The target is the homoprotocatechuate degradation operon regulator HpaR from Bordetella genomosp. 13.

Target sequence: MREGLRAFSRSLPMTLLRAREAVMGRFRVILRDHGLTEQQWRVLRALNASSEPMRASELSDRTFISMPSLSRLLKTLEARGAIERAAHQDDLRVAQLSISKGGKDLVAIVGPLTEDTYGEITALVGAEELEQLQRLLNHVTASLGLPR

Starting nanobody, numbered sequentially along the chain: QVQLVESGGGLVQAGGSLRLSCAVSGRILSVGIMGWFRQAPGKEREFVATIRGLSGSTLYADSVKGRFTISRDTAKNMVFLQMNSLKIEDTALYYCAVNISFLSDEVDTESEYKYWGQGTQVTVSS

Co-folded model of the target and the binder:
Amino acid sequence: MREGLRAFSRSLPMTLLRAREAVMGRFRVILRDHGLTEQQWRVLRALNASSEPMRASELSDRTFISMPSLSRLLKTLEARGAIERAAHQDDLRVAQLSISKGGKDLVAIVGPLTEDTYGEITALVGAEELEQLQRLLNHVTASLGLPR
Amino acid sequence: QVQLVESGGGLVQAGGSLRLSCAVSGRILSVGIMGWFRQAPGKEREFVATIRGLSGSTLYADSVKGRFTISRDTAKNMVFLQMNSLKIEDTALYYCAVNISFLSDEVDTESEYKYWGQGTQVTVSS
């Protein structure tokens, strides 16, 4: 019989969140220096990795950004010229999103700087420790599955 | 590392025209926010014009709107300022600059521009 809540410091969701914030805090410095938010970067990375245009719902799923937040973010990215929007060939009411040439150039400039940040994290945490962590996180995801 | 080199300054009569050029090193021109600023003797440096590399959108200071045109040639890594209908008050040292905060709303704010050229002198005589 369970007798109550575990201590807040042992909440797995909170432990994962703290670890994520520690890692992302390093990347946010680079992103801020180039006028980018984490969510903007996530969208650009996802579109840059895709060989095909992507629906907003698919992008929402891949980036874990809610549709309302994503909609606002996409308007900004489009207005700045970093992404392009086109009507879906089979359904003109469905927008297809792709990274623009300028957006690809933006990723080409900022991407290497984020890779330098990975190097710094590796030096502080340890390459073996990070590899073990990656294996454990993959195991958790495989065992529990993603809700969507 | 971004280097900027201005050229095209000189002496011109009021009502005349000049075209300033700015050579930009590296890949920055396609994504950066490129700006022209000017500083008249005894005055603070002021915003003149800007162009976004990503979208090509432009903004002009009220004092030059309709007379000056900023443009870019990304293949040649060049930014230009076409100055028409020049006035005596346009006399200044003109600087090219780049803001690397690529998605920023702050396109006309001097403190947001990280890299600067050495400037080229424009002198308008009556």
């Amino acid at each position: 019989m369970r007798e109550g809540l575990r201590a807040f410091s042992r909440s797995l969701p909170m432990t994962l969140l703290r670890a994520r914030e520690a890692v992302m805090g390093r990347f946010r410095v680079i992103l801020r220096d180039h006028g980018l938010t984490e969510q903007q970067w996530r969208v650009l990375r996802a579109l840059n990795a895709s060989s095909e245009p992507m629906r907003a719902s698919e992008l929402s799923d891949r980036t874990f950004i809610s549709m309302p937040s994503l909609s606002r973010l996409l308007k900004t990215l489009e207005a700045r010229g970093a992404i392009e929007r086109a009507a879906h060939q089979d359904d003109l009411r469905v927008a297809q999103l792709s990274i623009s040439k300028g957006g690809k150039d933006l990723v080409a400039i900022v991407g290497p700087l984020t890779e330098d940040t990975y190097g710094e994290i590796t030096a502080l945490v340890g390459a073996e420790e990070l590899e073990q962590l990656q294996r454990l996180l993959n195991h958790v995801t495989a065992s529990l599955g993603l809700p969507r | 590392q971004v280097q900027l080199v201005e050229s095209g300054g000189g002496l011109v009569q009021a009502g005349g025209s000049l075209r300033l050029s700015c050579a930009v090193s590296g890949r920055i021109l396609s994504v950066g926010i490129m700006g022209w600023f000017r500083q008249a003797p005894g005055k603070e440096r002021e915003f003149v014009a800007t162009i976004r590399g990503l979208s090509g959108s432009t903004l002009y200071a009220d004092s030059v709107k309709g007379r000056f045109t900023i443009s870019r040639d990304t293949a040649k890594n060049m930014v230009f300022l076409q100055m028409n209908s020049l006035k005596i008050e346009d006399t200044a040292l003109y600087y090219c600059a780049v803001n690397i905060s690529f998605l920023s709303d702050e396109v006309d704010t001097e403190s947001e521009y990280k890299y600067w050229g050495q400037g080229t002198q424009v002198t308008v005589s009556s």

All structures and binding effects here are computed rather than measured, and they may be mistaken.

What does the swap S104A do in the binder's CDR3? It brings a large predicted loss. Binder S104 only grazes target R80, yet with alanine there the model cannot place the nanobody reliably. So faint a contact does not explain the drop, and the starting design remains the parent.

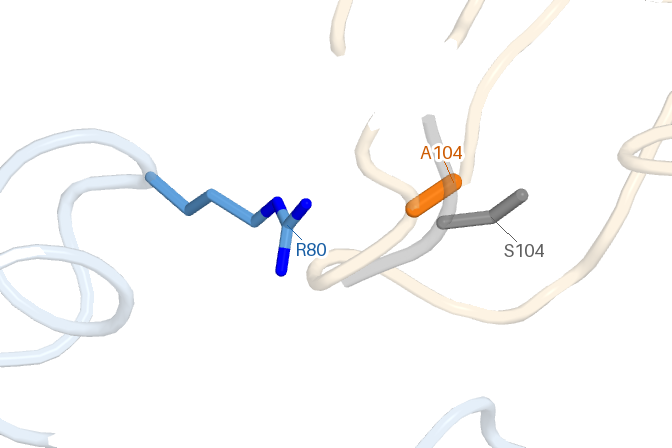
S104A beside target R80, with the old side chain in gray, the new one in orange and target residues in blue. Only one of the repeated predictions is pictured each time, with dashes for its possible hydrogen bonds; a bond that most other predictions lack is treated as absent in the text.

How does G32A, in CDR1, compare with that parent? The modelled interaction gets stronger. Neither glycine nor alanine keeps a steady contact with the target, so the benefit is probably indirect. Alanine allows fewer backbone conformations and may steady the loop. This variant becomes the parent.

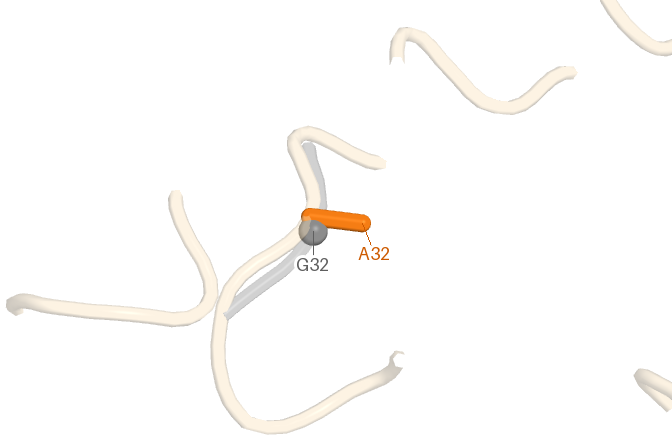
G32A, with no target residue near enough to be drawn.

What follows from S101R in CDR3? The swap is expected to enhance affinity. The serine hydrogen-bonds to the backbone of target G35. The longer arginine instead reaches the backbone of target R32, in a helix, while lying against target H34 and G35. Binder S55 also gains a backbone-to-backbone hydrogen bond with target R80. Arginine seems to suit the site by combining a stem that packs with a tip that donates hydrogen bonds, and it is carried forward.

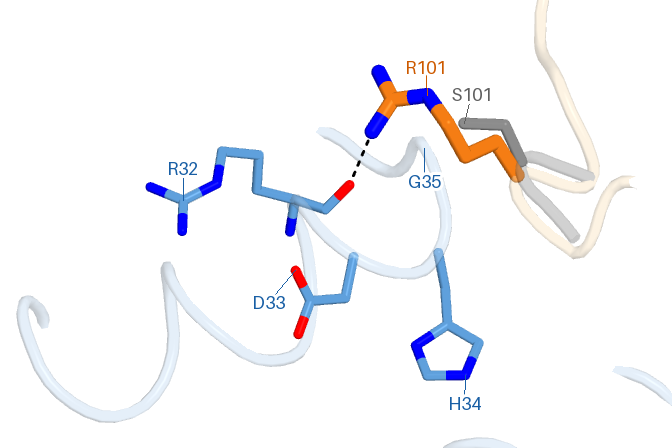
S101R with target R32, D33, H34 and G35.

Suppose R27G in CDR1, R52Q in CDR2, and L103R and S104Y in CDR3 come together: what then? The binder is much less likely to bind, by the model. In the parent, binder R27 brushes target I109, while binder R52 and S104 lie by target R80. Binder L103 rests against target L36, Q40 and R80, and its backbone hydrogen-bonds to R80. The variant has no dependable pose. Placing a positive charge at 103, beside the target's arginine, could be costly, but no single swap can be blamed. The parent stays.

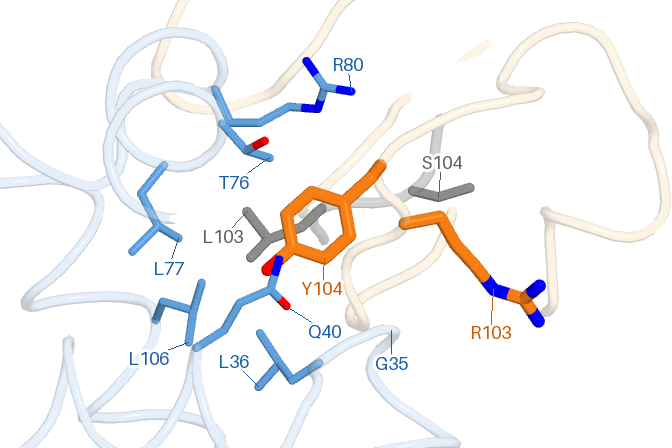
L103R and S104Y laid onto the parent's pose, near target L36, Q40, L77, R80 and L106.

What about L103V alone? It is predicted to be very harmful. Valine is hydrophobic too, but it is shorter and branches next to the backbone, so it may be unable to span target L36, Q40 and R80 as leucine does. No convincing complex emerges, and leucine is retained.

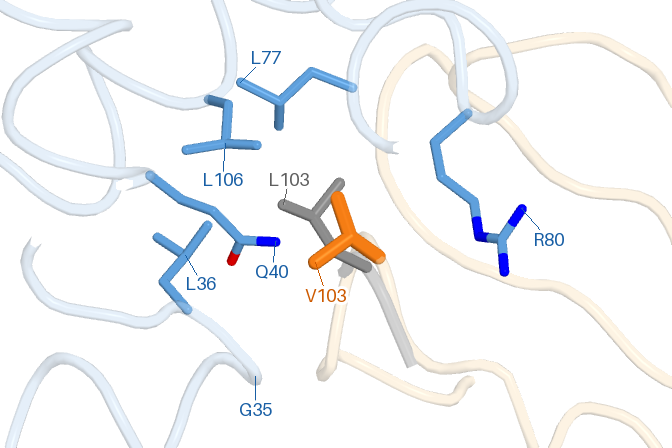
L103V with target G35, L36, Q40, L77, R80 and L106.

How does the neighbouring CDR3 position respond to F102M? The modelled interaction gets weaker. The phenylalanine nestles against target H34, L106 and I109. Methionine preserves the backbone-to-backbone hydrogen bond with H34, but packs only against L106. Binder V31 picks up target I109, while binder S55 loses its backbone bond to target R80 and binder L103 leaves target Q40. A flexible chain apparently covers this helical surface less well than a flat ring, so the swap is dropped.

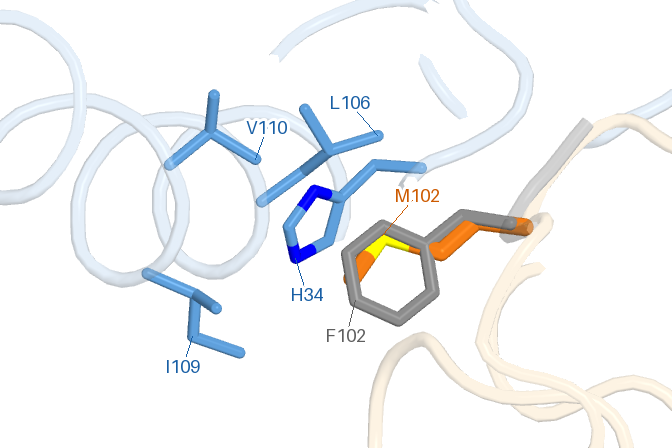
F102M with target H34, L106, I109 and V110.

What happens when L29F and M34L in CDR1 are combined with N99S and S104A in CDR3? The result is a predicted gain, and all four swaps enter the parent. Binder positions 29, 34 and 99 have no lasting target contact before or after, and A104 just skims target G35 and R80. Elsewhere, binder R27 settles against target I109 and binder L103 adds target L106, although the backbones of binder S55 and L103 lose their hydrogen bonds to target R80.

The loops may be seated differently, favoring nonpolar packing, but the credit belongs to the group. S104A alone gave a large predicted loss in the first step, so its effect seems to depend on the residues around it.

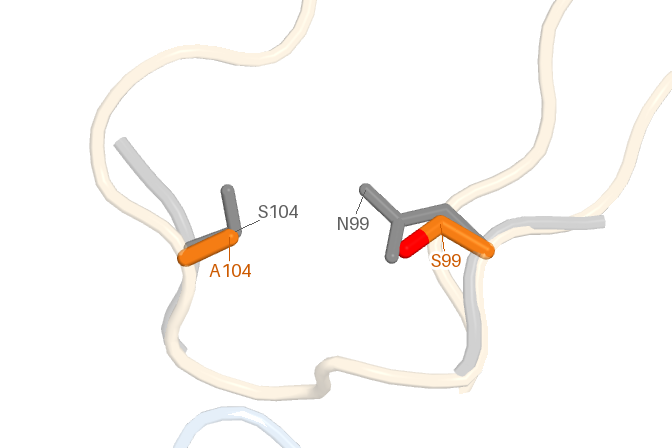
S104A and N99S, with no target residue close enough to appear.

Does Y113F, late in CDR3, change anything? It is predicted to be harmless, with no clear benefit. The swap removes a hydroxyl from a ring that has no steady target contact in either form. The parent keeps its tyrosine.

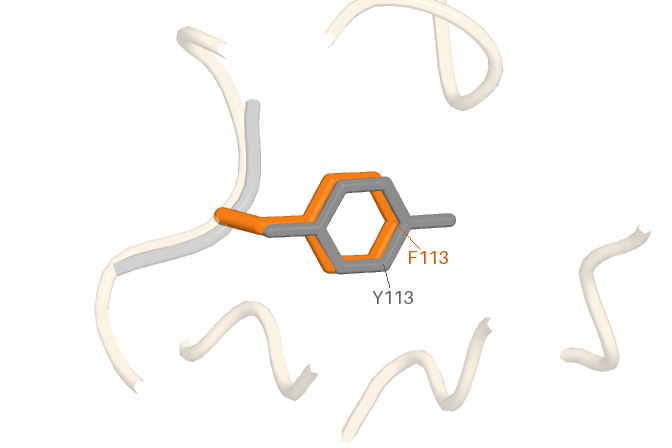
Y113F, with no target residue within drawing range.

And what is the effect of T109R, also in CDR3? Expected affinity stays about the same. Neither the threonine nor the arginine engages the target consistently, which may be why the added length and charge matter so little. The swap is not kept.

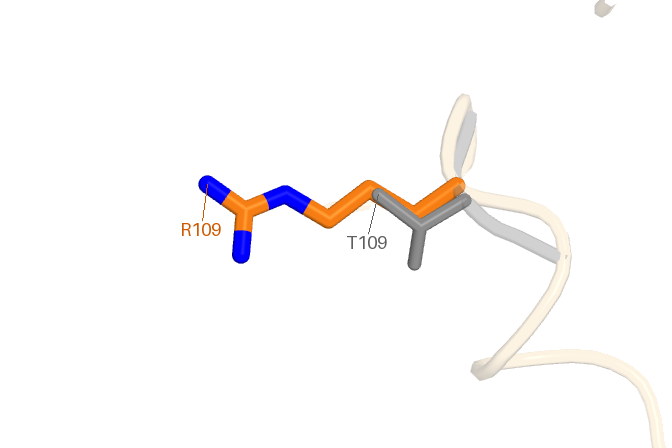
T109R, with no target residue nearby to draw.

How does the design fare with F102W? The modelled interaction gets much weaker. In the current parent, binder F102 touches target H34, L106, I109 and V110. Tryptophan keeps H34, including the backbone bond, and L106, but gives up I109 and V110. Binder S55 regains its backbone bond to target R80, yet binder R27 parts from target I109 and binder V31 from target D105 and L106. The bulkier ring may push CDR1 off that helix. Taken with methionine, this suggests that the site selects for phenylalanine's shape, and F102 stays.

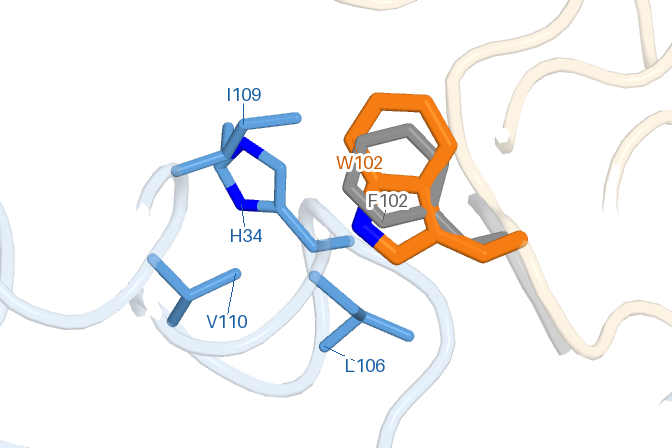
F102W with target H34, L106, I109 and V110.

What comes of I28S in CDR1 together with I100Q, R101L and L103I in CDR3? They are expected to reduce affinity sharply, and the model finds no trustworthy pose. In the parent, binder I28 leans on target I109 and binder I100 on target H34, and both become polar here. Leucine at 101 cannot make arginine's hydrogen bond to the backbone of target R32, and isoleucine moves the branch point at 103. Any of these could contribute, and the whole set is discarded.

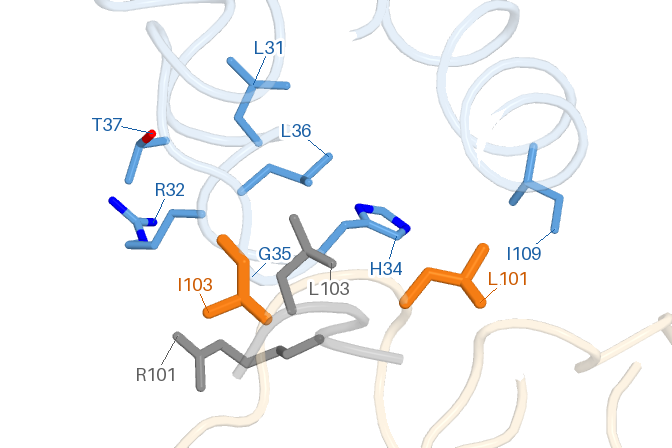
L103I and R101L laid onto the parent's pose, near target R32, H34, G35, L36 and I109.

Where does L103P leave the binder? Far less likely to bind, by the model. The parent's leucine lies among target L36, Q40, R80 and L106, and with proline no reliable arrangement is found. Proline lacks leucine's reach and also constrains the backbone, either of which could disturb this part of CDR3. The parent is unchanged.

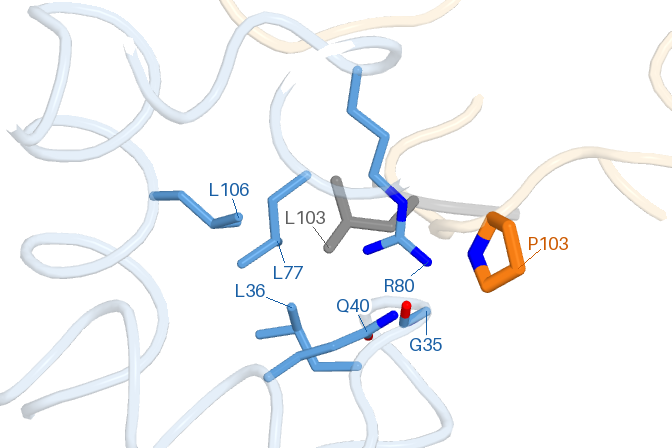
L103P with target G35, L36, Q40, L77, R80 and L106.

What does the model make of R101N? This step is a predicted loss. Asparagine still touches target G35, but lacks arginine's packing on target H34 and its bond to the backbone of target R32. Binder L103 recovers its backbone bond to target R80 but loses target Q40, while binder F102 loses target V110 and binder S55 slips off R80. Like the original serine, asparagine is probably too short to reach along this edge, so arginine remains.

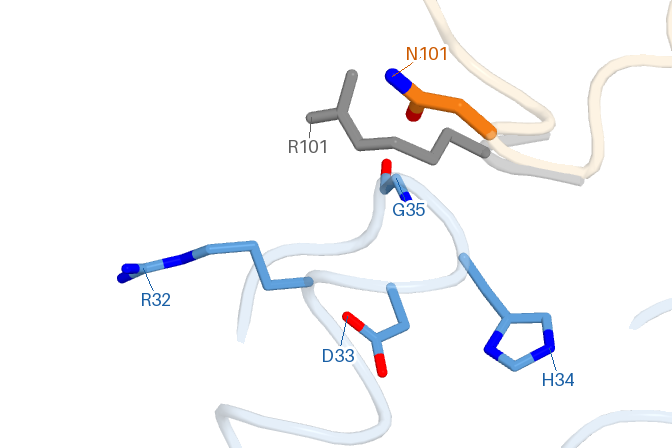
R101N with target R32, D33, H34 and G35.

How do L54A in CDR2 and I100L, R101F and A104P in CDR3 perform as a set? They are predicted to be very harmful, leaving no credible complex. Alanine shortens the side chain that meets target G102, and leucine reshapes the one on target H34. Phenylalanine cannot donate a hydrogen bond to the backbone of target R32, and proline stiffens the loop near target G35 and R80. Their separate shares are unknown, and none is carried forward.

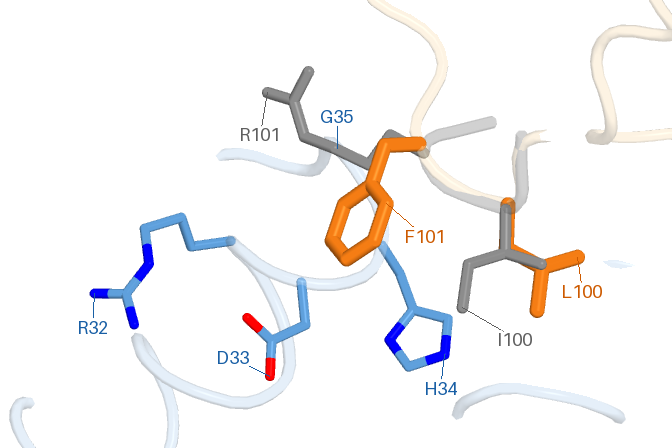
R101F and I100L laid onto the parent's pose, near target R32, D33, H34 and G35.

What is the outcome of L103Y? It is a large predicted loss. Tyrosine keeps leucine's contact with target R80 but misses target L36, Q40 and L106. Its neighbours rearrange: binder F102 trades packing on target H34 for G35 and L36, binder R101 picks up target D33, and binder R52 leaves R80. The ring seems to fit poorly and shift the loop. With valine and proline also disfavored, the site appears to need leucine's particular size and branching, and L103 stays.

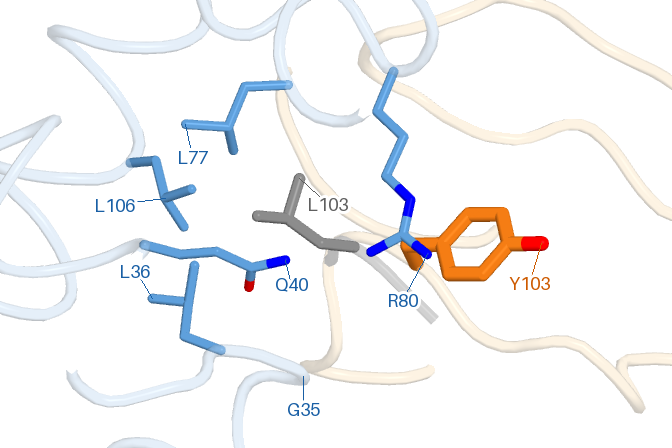
L103Y with target G35, L36, Q40, L77, R80 and L106.

What does R27Y do in CDR1? It is expected to reduce affinity. Both arginine and tyrosine rest against target I109, and no other contact changes, so the contacts leave this result unexplained. The parent keeps R27.

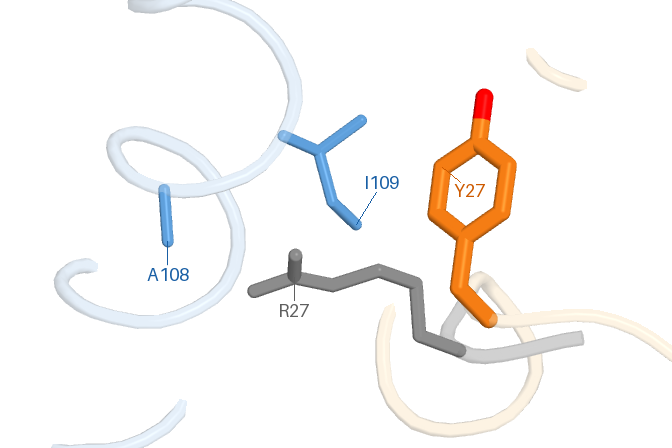
R27Y with target A108 and I109.

How does S55P play out in CDR2? The modelled interaction gets weaker. Proline lies against target R80 as serine does, but binder V31 loses target D105 and L106, and binder L103 loses target Q40. A more rigid CDR2 may tilt the nanobody and loosen the other loops. The swap is set aside.

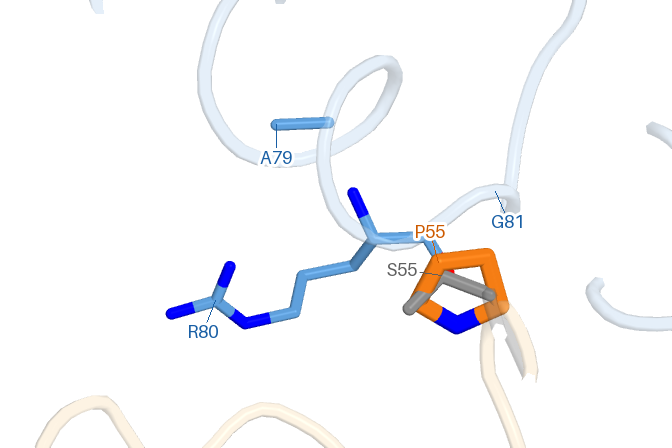
S55P with target A79, R80 and G81.

The best design overall is therefore the parent carrying L29F, G32A, M34L, N99S, S101R and S104A. By the model it is far more likely to bind than the start, though its predicted interface is only moderately confident.

Final sequence: QVQLVESGGGLVQAGGSLRLSCAVSGRIFSVAILGWFRQAPGKEREFVATIRGLSGSTLYADSVKGRFTISRDTAKNMVFLQMNSLKIEDTALYYCAVSIRFLADEVDTESEYKYWGQGTQVTVSS

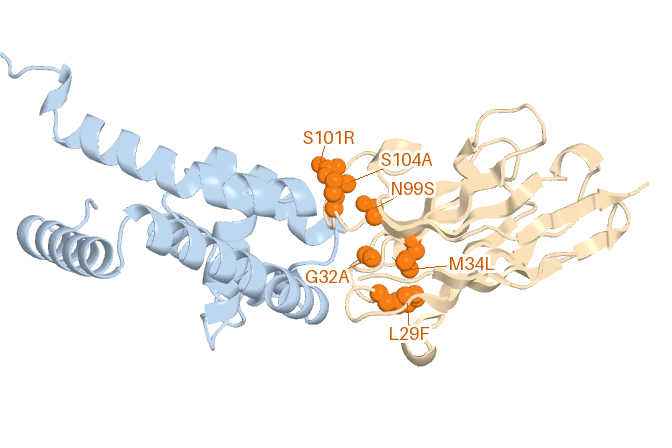
The final complex, with the target in pale blue, the binder in pale orange and the side chains that differ from the start as orange spheres.

For this target, the predictions favor an interface carried by binder positions 101 to 103. Position 101 does best with arginine, long enough to lie along target H34 and G35 and hydrogen-bond to the backbone of R32. Position 102 favors phenylalanine, with its ring against target H34, L106, I109 and V110 and its backbone bonded to H34. Position 103 favors leucine, fitted among target L36, Q40, R80 and L106.

Around this core, binder R27 and I28 cover target I109, binder V31 meets target D105 and L106, binder L54 meets target G102, and binder I100 meets target H34. Binder S30 hydrogen-bonds to target D105. Binder D105 forms a salt bridge with target R80, which binder S55 and the like-charged R52 also touch. Most of these supporting residues were not varied alone, so their roles are less certain. The model also favors alanine over glycine at binder position 32, despite its lack of steady contact.

The predictions argue against short polar residues at binder position 101, methionine or tryptophan at 102, valine, proline or tyrosine at 103, tyrosine at 27 and proline at 55. Alanine at 104 is favored only as part of a group of swaps, and those tried at 109 and 113 offer no expected benefit.